Design review of a nanobody against a DUF4259 domain-containing protein

The nanobody covered a helical face of a DUF4259 domain-containing protein from unclassified Bacteroidota, where a hydrophobic patch lies among acidic and other polar side chains. All structures and outcomes described here were predicted by a model, not measured.

Target sequence: MTNSTFSNFESETTATFTEDLIVNGYGLIAIALETIIDDAENADIISCEEALLSSEIIAAATGNPAHDFPGDLLEWMHTHIPQGSAEHANLLEMREKAADAIDNIVTNSELRELWEDTNSFSEWFDAQVALQKRILE

Starting nanobody: QVQLQESGGGLVQPGGSLRLSCAASGDISSIIAMGWYRQSPGKQRELVATITSGGTTFHVYSVKGRFTISRENAKNAWYLQMNSLKPEDTGVYYCHAVLRGYPGSWGQGTQVTVSS

A model of the two together, with the target as the first chain:
Amino acid sequence: MTNSTFSNFESETTATFTEDLIVNGYGLIAIALETIIDDAENADIISCEEALLSSEIIAAATGNPAHDFPGDLLEWMHTHIPQGSAEHANLLEMREKAADAIDNIVTNSELRELWEDTNSFSEWFDAQVALQKRILE
Amino acid sequence: QVQLQESGGGLVQPGGSLRLSCAASGDISSIIAMGWYRQSPGKQRELVATITSGGTTFHVYSVKGRFTISRENAKNAWYLQMNSLKPEDTGVYYCHAVLRGYPGSWGQGTQVTVSS
Repeated sequence: MTNSTFSNFESETTATFTEDLIVNGYGLIAIALETIIDDAENADIISCEEALLSSEIIAAATGNPAHDFPGDLLEWMHTHIPQGSAEHANLLEMREKAADAIDNIVTNSELRELWEDTNSFSEWFDAQVALQKRILE
Repeated sequence: QVQLQESGGGLVQPGGSLRLSCAASGDISSIIAMGWYRQSPGKQRELVATITSGGTTFHVYSVKGRFTISRENAKNAWYLQMNSLKPEDTGVYYCHAVLRGYPGSWGQGTQVTVSS
């Protein structure tokens, strides 16, 4: 039994996306969410995972980070998205897109199909519902 | 690979307008999104706006209502319409193509100067 449904940070996508954010900046968060808003049903698994990781960063920006939020992402946020900055405010503006992206992923996506075939589907699903609540509250 | 070329920059008075263009060549089909960024002297490059291939956009708060990102699929071109320009909009503007399998490709930049 895998425990990856409790953490959006366990996939190889986490390391790759973190490196891309450090190099190219937080505009990738907007693009990750927009890609899912365009068409979650046909988005690949990596795009879905990037949108969920982006949503975790937005939850952290609202003050509600996951308990296992990676330290290197936290350092990046402190440096590039400090509280009170325009960058931080721009992330908060993305909260509704993040909530919508999460809804689309859990409702009908290749990532949902992947998890439906496992004994961990309920844990994965509940984690995304909890993530959405952390973003909106 | 994708090559990007920005154009349309220049000197303009406060309140004026400019339209920036980003022309793409090379492996156009690999582009999934385009962003406009700007860099003022002594500052880090900052996000201005994004658009996906599906047409969904985001504009940062400081430009919302004044700038509009768009694209023209027939010409493989993306645009940033900049209205009501302010001195704080001064900087070098870059387009950034997001490709399958990050990272993407950057243009060389075009200077925008807003000054009396």

Residues are numbered sequentially along each chain, not by an antibody scheme. At the start, the binder's CDR2 lay across target Ala30, Ile31, Glu34 and Asp38, while CDR3 met target Asn24 and Leu28.

Step 1 made the binder mutations Ala33Ile, Gly54Ser and Pro103Lys, and ranked far lower than the starting design. Binder Ala33 had rested against target Ile31, Gly54 had grazed target Asp38, and Pro103 had no steady partner. The variant could not be placed reliably, so crowding by the larger isoleucine is only a possible explanation.

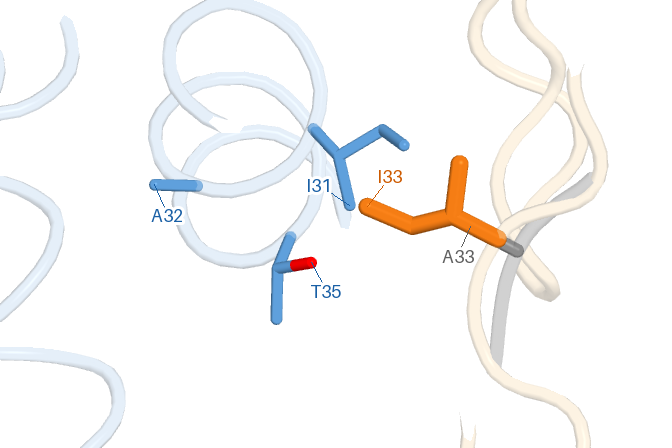
Ala33Ile overlaid on the earlier pose near target Ile31 and Thr35, with the old side chain gray, the new one orange and target residues blue. Here and below, any dashes link polar atoms that lie close in one sampled model; the discussion ignores those that don't recur across predictions.

Step 2, Gly55Lys with Thr56Ser, came out far ahead in the prediction and became the current lead. Serine kept threonine's contact with target Glu34 and its hydrogen bond to Asp38, while lysine, like glycine, only brushed Asp38. A positive charge may suit this acidic patch, but the essentially unchanged contacts did not explain the gain.

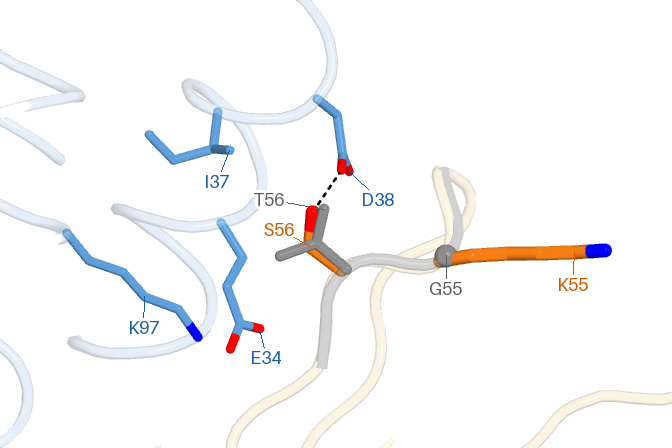
Thr56Ser and Gly55Lys beside target Glu34, Ile37, Asp38 and Lys97.

In step 3, Gly54Asn, Thr57Val and Phe58Tyr made predicted affinity fall sharply. In the current lead, the backbones of binder Gly54 and Thr57 hydrogen-bonded to target Asp38 and Lys97 respectively, and binder Phe58 lay against target Ala30, Asn90 and Met94. No dependable complex emerged to show which change mattered.

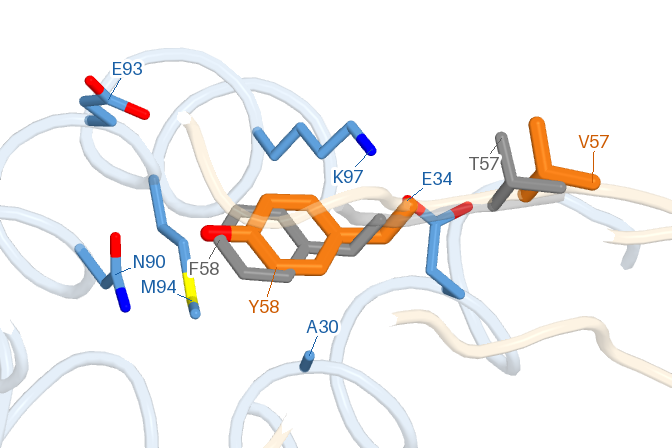
Phe58Tyr and Thr57Val near target Ala30, Asn90, Met94 and Lys97.

Step 4 combined Thr52His, Phe58Tyr and His96Asn, and ranked much lower. The new histidine added a hydrogen bond to target Thr35, while the tyrosine lost contact with target Asn90. Binder Asn96 hydrogen-bonded to target Asn24, but binder Trp106 no longer did. Burying polar groups costs them their water, which may be why the new bonds brought no net benefit.

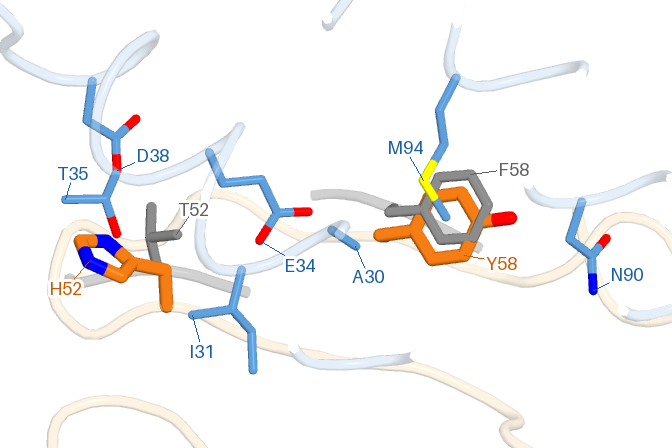
Phe58Tyr and Thr52His with target Ala30, Glu34, Thr35, Asp38 and Met94.

Step 5 tried Thr52Val, Lys55Phe and Phe58Trp, which came out far behind in the prediction. Valine, lacking a hydroxyl, gave up the hydrogen bond to target Asp38 and leaned on Ile31 instead of Glu34. Phenylalanine still only skimmed Asp38 and removed a positive charge. Tryptophan reached target Lys97, but the backbone bond from binder Thr57 to that residue disappeared. The polar losses plausibly outweighed the added hydrophobic contact.

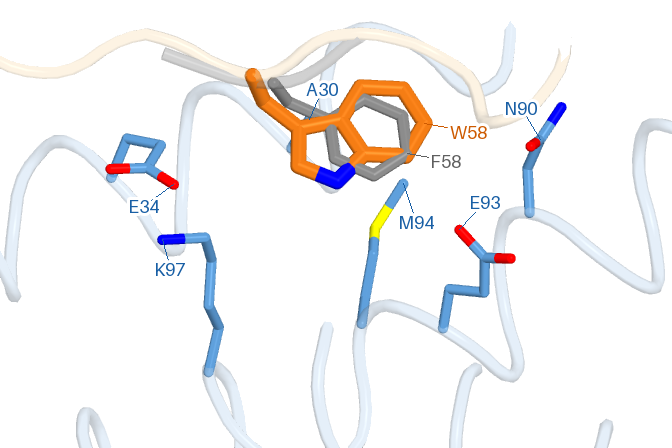
Phe58Trp among target Ala30, Asn90, Met94 and Lys97.

With Thr50Ile, Gly54Leu and Phe58Val in step 6, predicted affinity fell steeply. Binder Thr50 had sat against target Ile31, beside the patch covered by binder Phe58. Valine would probably fill less of that patch, and leucine might distort the turn at target Asp38, but the model found no trustworthy arrangement to check this against.

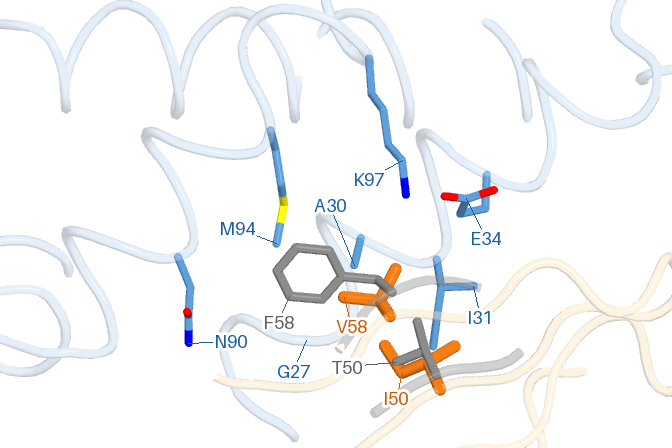
Thr50Ile and Phe58Val near target Gly27, Ala30, Ile31 and Met94.

Step 7 introduced Ala33Leu, Gly54Arg and Thr57Gln, and ranked far lower. The original residues had met target Ile31, Asp38 and Lys97 respectively; the variant's placement was uncertain. As in step 1, binder positions 33 and 54 both grew, suggesting that at least one had little room.

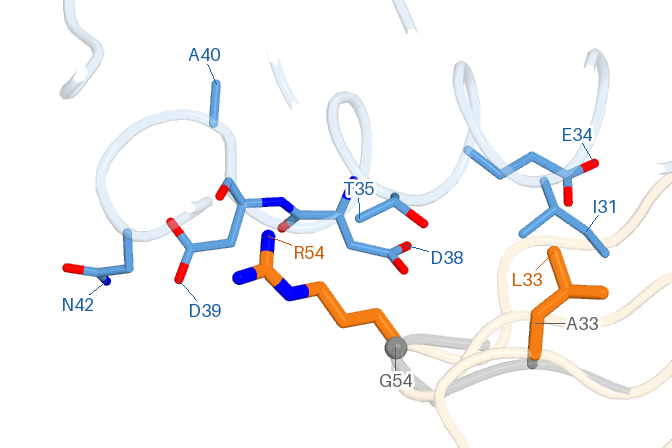
Ala33Leu and Gly54Arg overlaid on the earlier pose near target Ile31, Thr35 and Asp38.

Step 8, Ala33Gly, Thr52Ser and Leu99Ser, ranked higher, and all three mutations joined the current lead. Glycine eased away from target Ile31. Binder Ser52 kept the hydrogen bond to target Asp38 and added a backbone-mediated one to Glu34, while binder Ser99 made glancing contact with target Asn24. Nearby, binder Thr50 reached target Ala30, Ser56 reached target Ile37, and Lys55 gained a backbone bond to target Asp38. Smaller side chains may have let CDR2 settle closer, although framework hydrogen bonds to target Asn24 and Asn90 were lost.

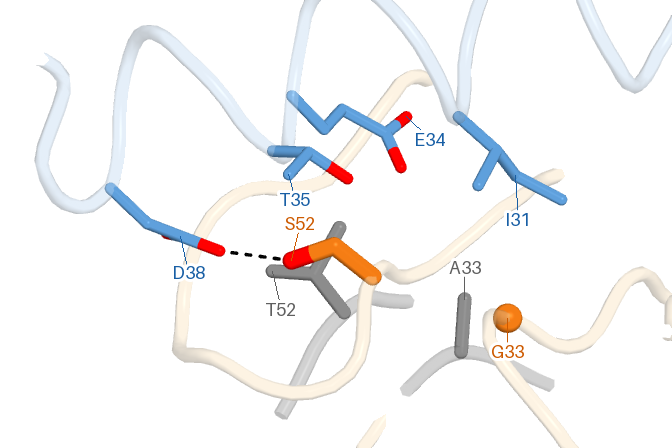
Thr52Ser and Ala33Gly beside target Ile31, Glu34, Thr35 and Asp38.

In step 9, Gly33Tyr, Ser56Asn and Ala97Asn came out far behind in the prediction. Binder Ser56 had fitted against target Glu34 and Ile37 while bonding to Asp38, whereas binder Ala97 had no lasting contact. The variant had no reliable binding mode, though a tyrosine ring facing target Ile31 could well have been too bulky.

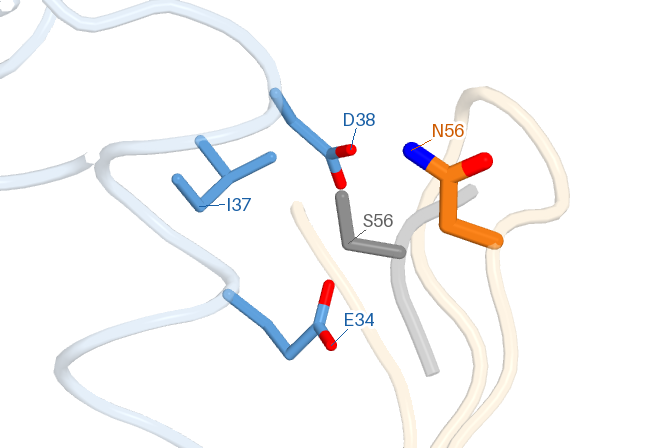
Ser56Asn with target Glu34, Ile37 and Asp38.

Step 10 brought Ser99Val, Tyr102Ser and Gly104Pro, and predicted affinity rose, so all three were carried forward. Proline traded glycine's backbone hydrogen bond to target Asn24 for close contact with Val23 and Asn24. Binder Val99 had no steady partner, and Ser102 stayed as peripheral as the tyrosine. Binder Tyr61 regained its backbone bond to target Asn90. Proline may have stiffened CDR3 while adding surface, but its effect was not isolated.

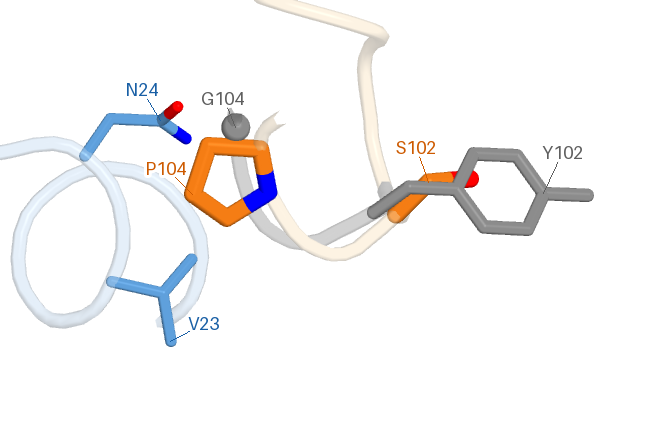
Tyr102Ser and Gly104Pro beside target Val23 and Asn24.

Step 11 paired Arg100Ser with Pro104Gly and ranked far below the current lead. Binder Arg100 had formed a salt bridge with target Glu50, hydrogen-bonded to Ser47 and lain against Ile46; serine managed only a hydrogen bond to Glu50. Glycine gave up proline's fit against target Val23 and Asn24. Either loss could have mattered, and new hydrogen bonds elsewhere did not compensate.

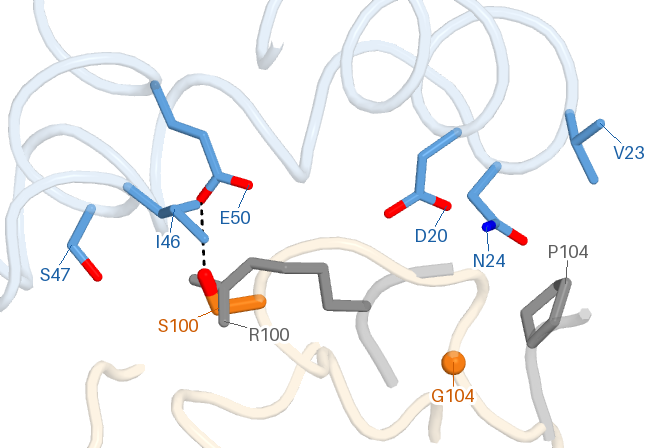
Arg100Ser and Pro104Gly with target Val23, Asn24, Ile46, Ser47 and Glu50.

With Gly33Trp and Ser56Tyr in step 12, predicted affinity fell a long way. Two small residues, facing target Ile31 and the Glu34 and Asp38 pair, became large aromatics. The model could not settle on a complex, which was consistent with crowding at either site.

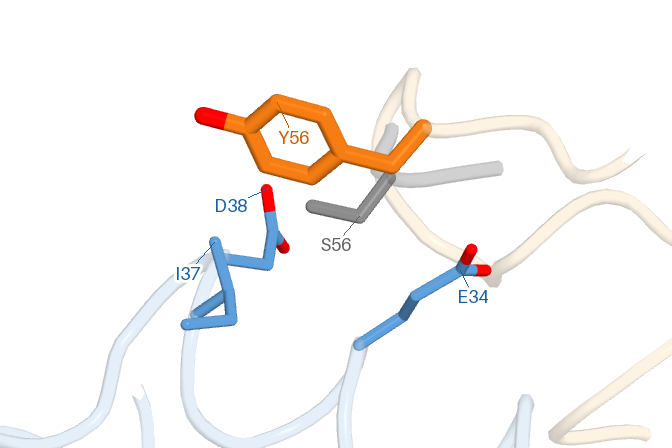
Ser56Tyr near target Glu34, Ile37 and Asp38.

Step 13, Ile32Lys with the reversions Gly33Ala and Ser56Thr, ranked lower. Lysine lost isoleucine's light contacts with target Leu28, Ile31 and Thr35. Alanine pressed on target Ile31 again, and threonine kept the Asp38 bonds while touching Ile37. However, binder Thr50 lost target Ala30 and binder Lys55 lost its backbone bond to Asp38. Both contacts had appeared in step 8, so the restored methyl groups may have held CDR2 slightly away.

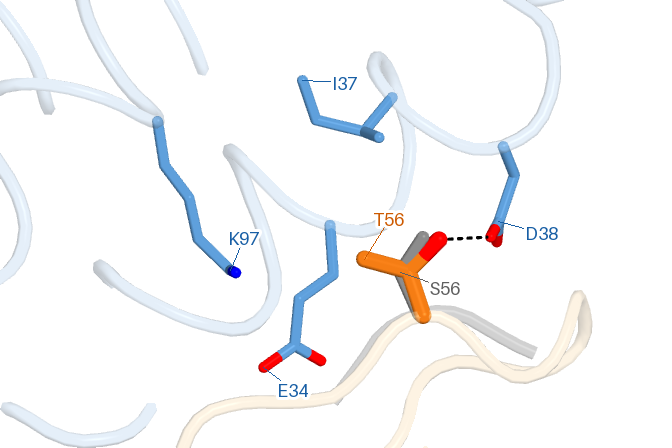
Ser56Thr beside target Glu34, Ile37, Asp38 and Lys97.

In step 14, Ser56Ala and Gly101Thr came out about level in the prediction and were not kept. Alanine lost the side-chain hydrogen bond to target Asp38 but retained the backbone one and touched Ile37. Threonine preserved a backbone bond to target Asp20 and added contact with Thr16. Smallness may matter more than the hydroxyl at binder position 56, unless the two mutations offset each other.

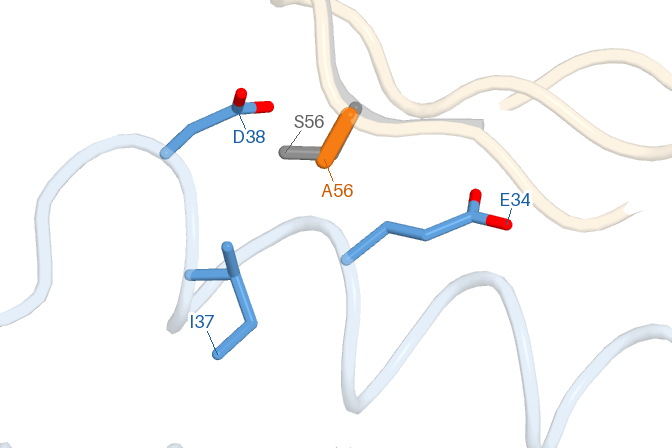
Ser56Ala with target Glu34, Ile37 and Asp38.

Step 15 tested His96Asn and Pro104His, and predicted affinity fell. Binder His96 had both touched and hydrogen-bonded to target Asn24, whereas the shorter asparagine made no stable contact. The new histidine bonded to Asn24 but lacked proline's contact with target Val23, and binder Val98 also lost Asn24. The CDR3 fit there appeared to have loosened.

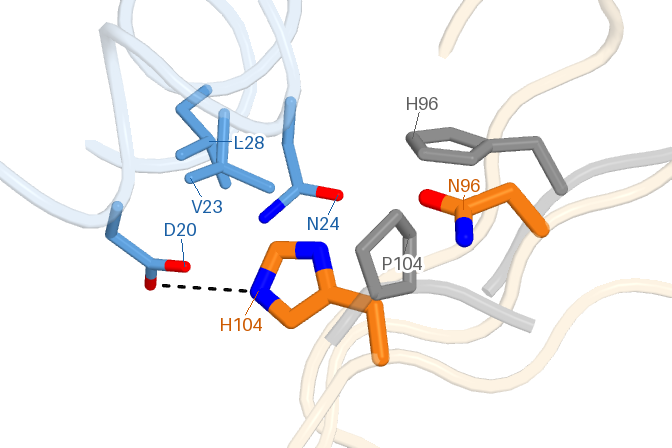
Pro104His and His96Asn near target Asp20, Val23, Asn24 and Leu28.

The best design overall came from step 10 and ranked far higher than the start, with a confidently predicted interface. It carried Ala33Gly, Thr52Ser, Gly55Lys, Thr56Ser, Leu99Val, Tyr102Ser and Gly104Pro.

Final nanobody: QVQLQESGGGLVQPGGSLRLSCAASGDISSIIGMGWYRQSPGKQRELVATISSGKSTFHVYSVKGRFTISRENAKNAWYLQMNSLKPEDTGVYYCHAVVRGSPPSWGQGTQVTVSS

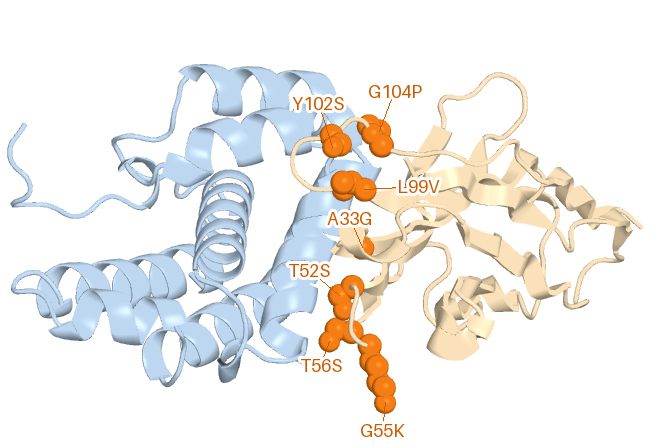
The whole final complex, with the target pale blue, the binder pale orange and side chains that differ from the start as orange spheres.

Against this target, the predictions favor a compact CDR2 that hydrogen-bonds to target Glu34 and Asp38 through both backbone and hydroxyl groups. On the binder, that means Thr50, serine at 52, glycine at 54, lysine at 55 and a small residue at 56. They also favor glycine at binder position 33, opposite target Ile31, and phenylalanine at 58, over target Ala30, Asn90 and Met94. In CDR3, the preferred residues are Arg100, pairing with target Glu50, and His96, Val98 and Pro104, surrounding target Asn24.

The predictions argue against bulk at binder positions 33, 54 and 56, against replacing Phe58, and against removing the hydroxyl at 52 or the charge at 100. Every step changed several residues together, so these preferences for individual positions remain inferences.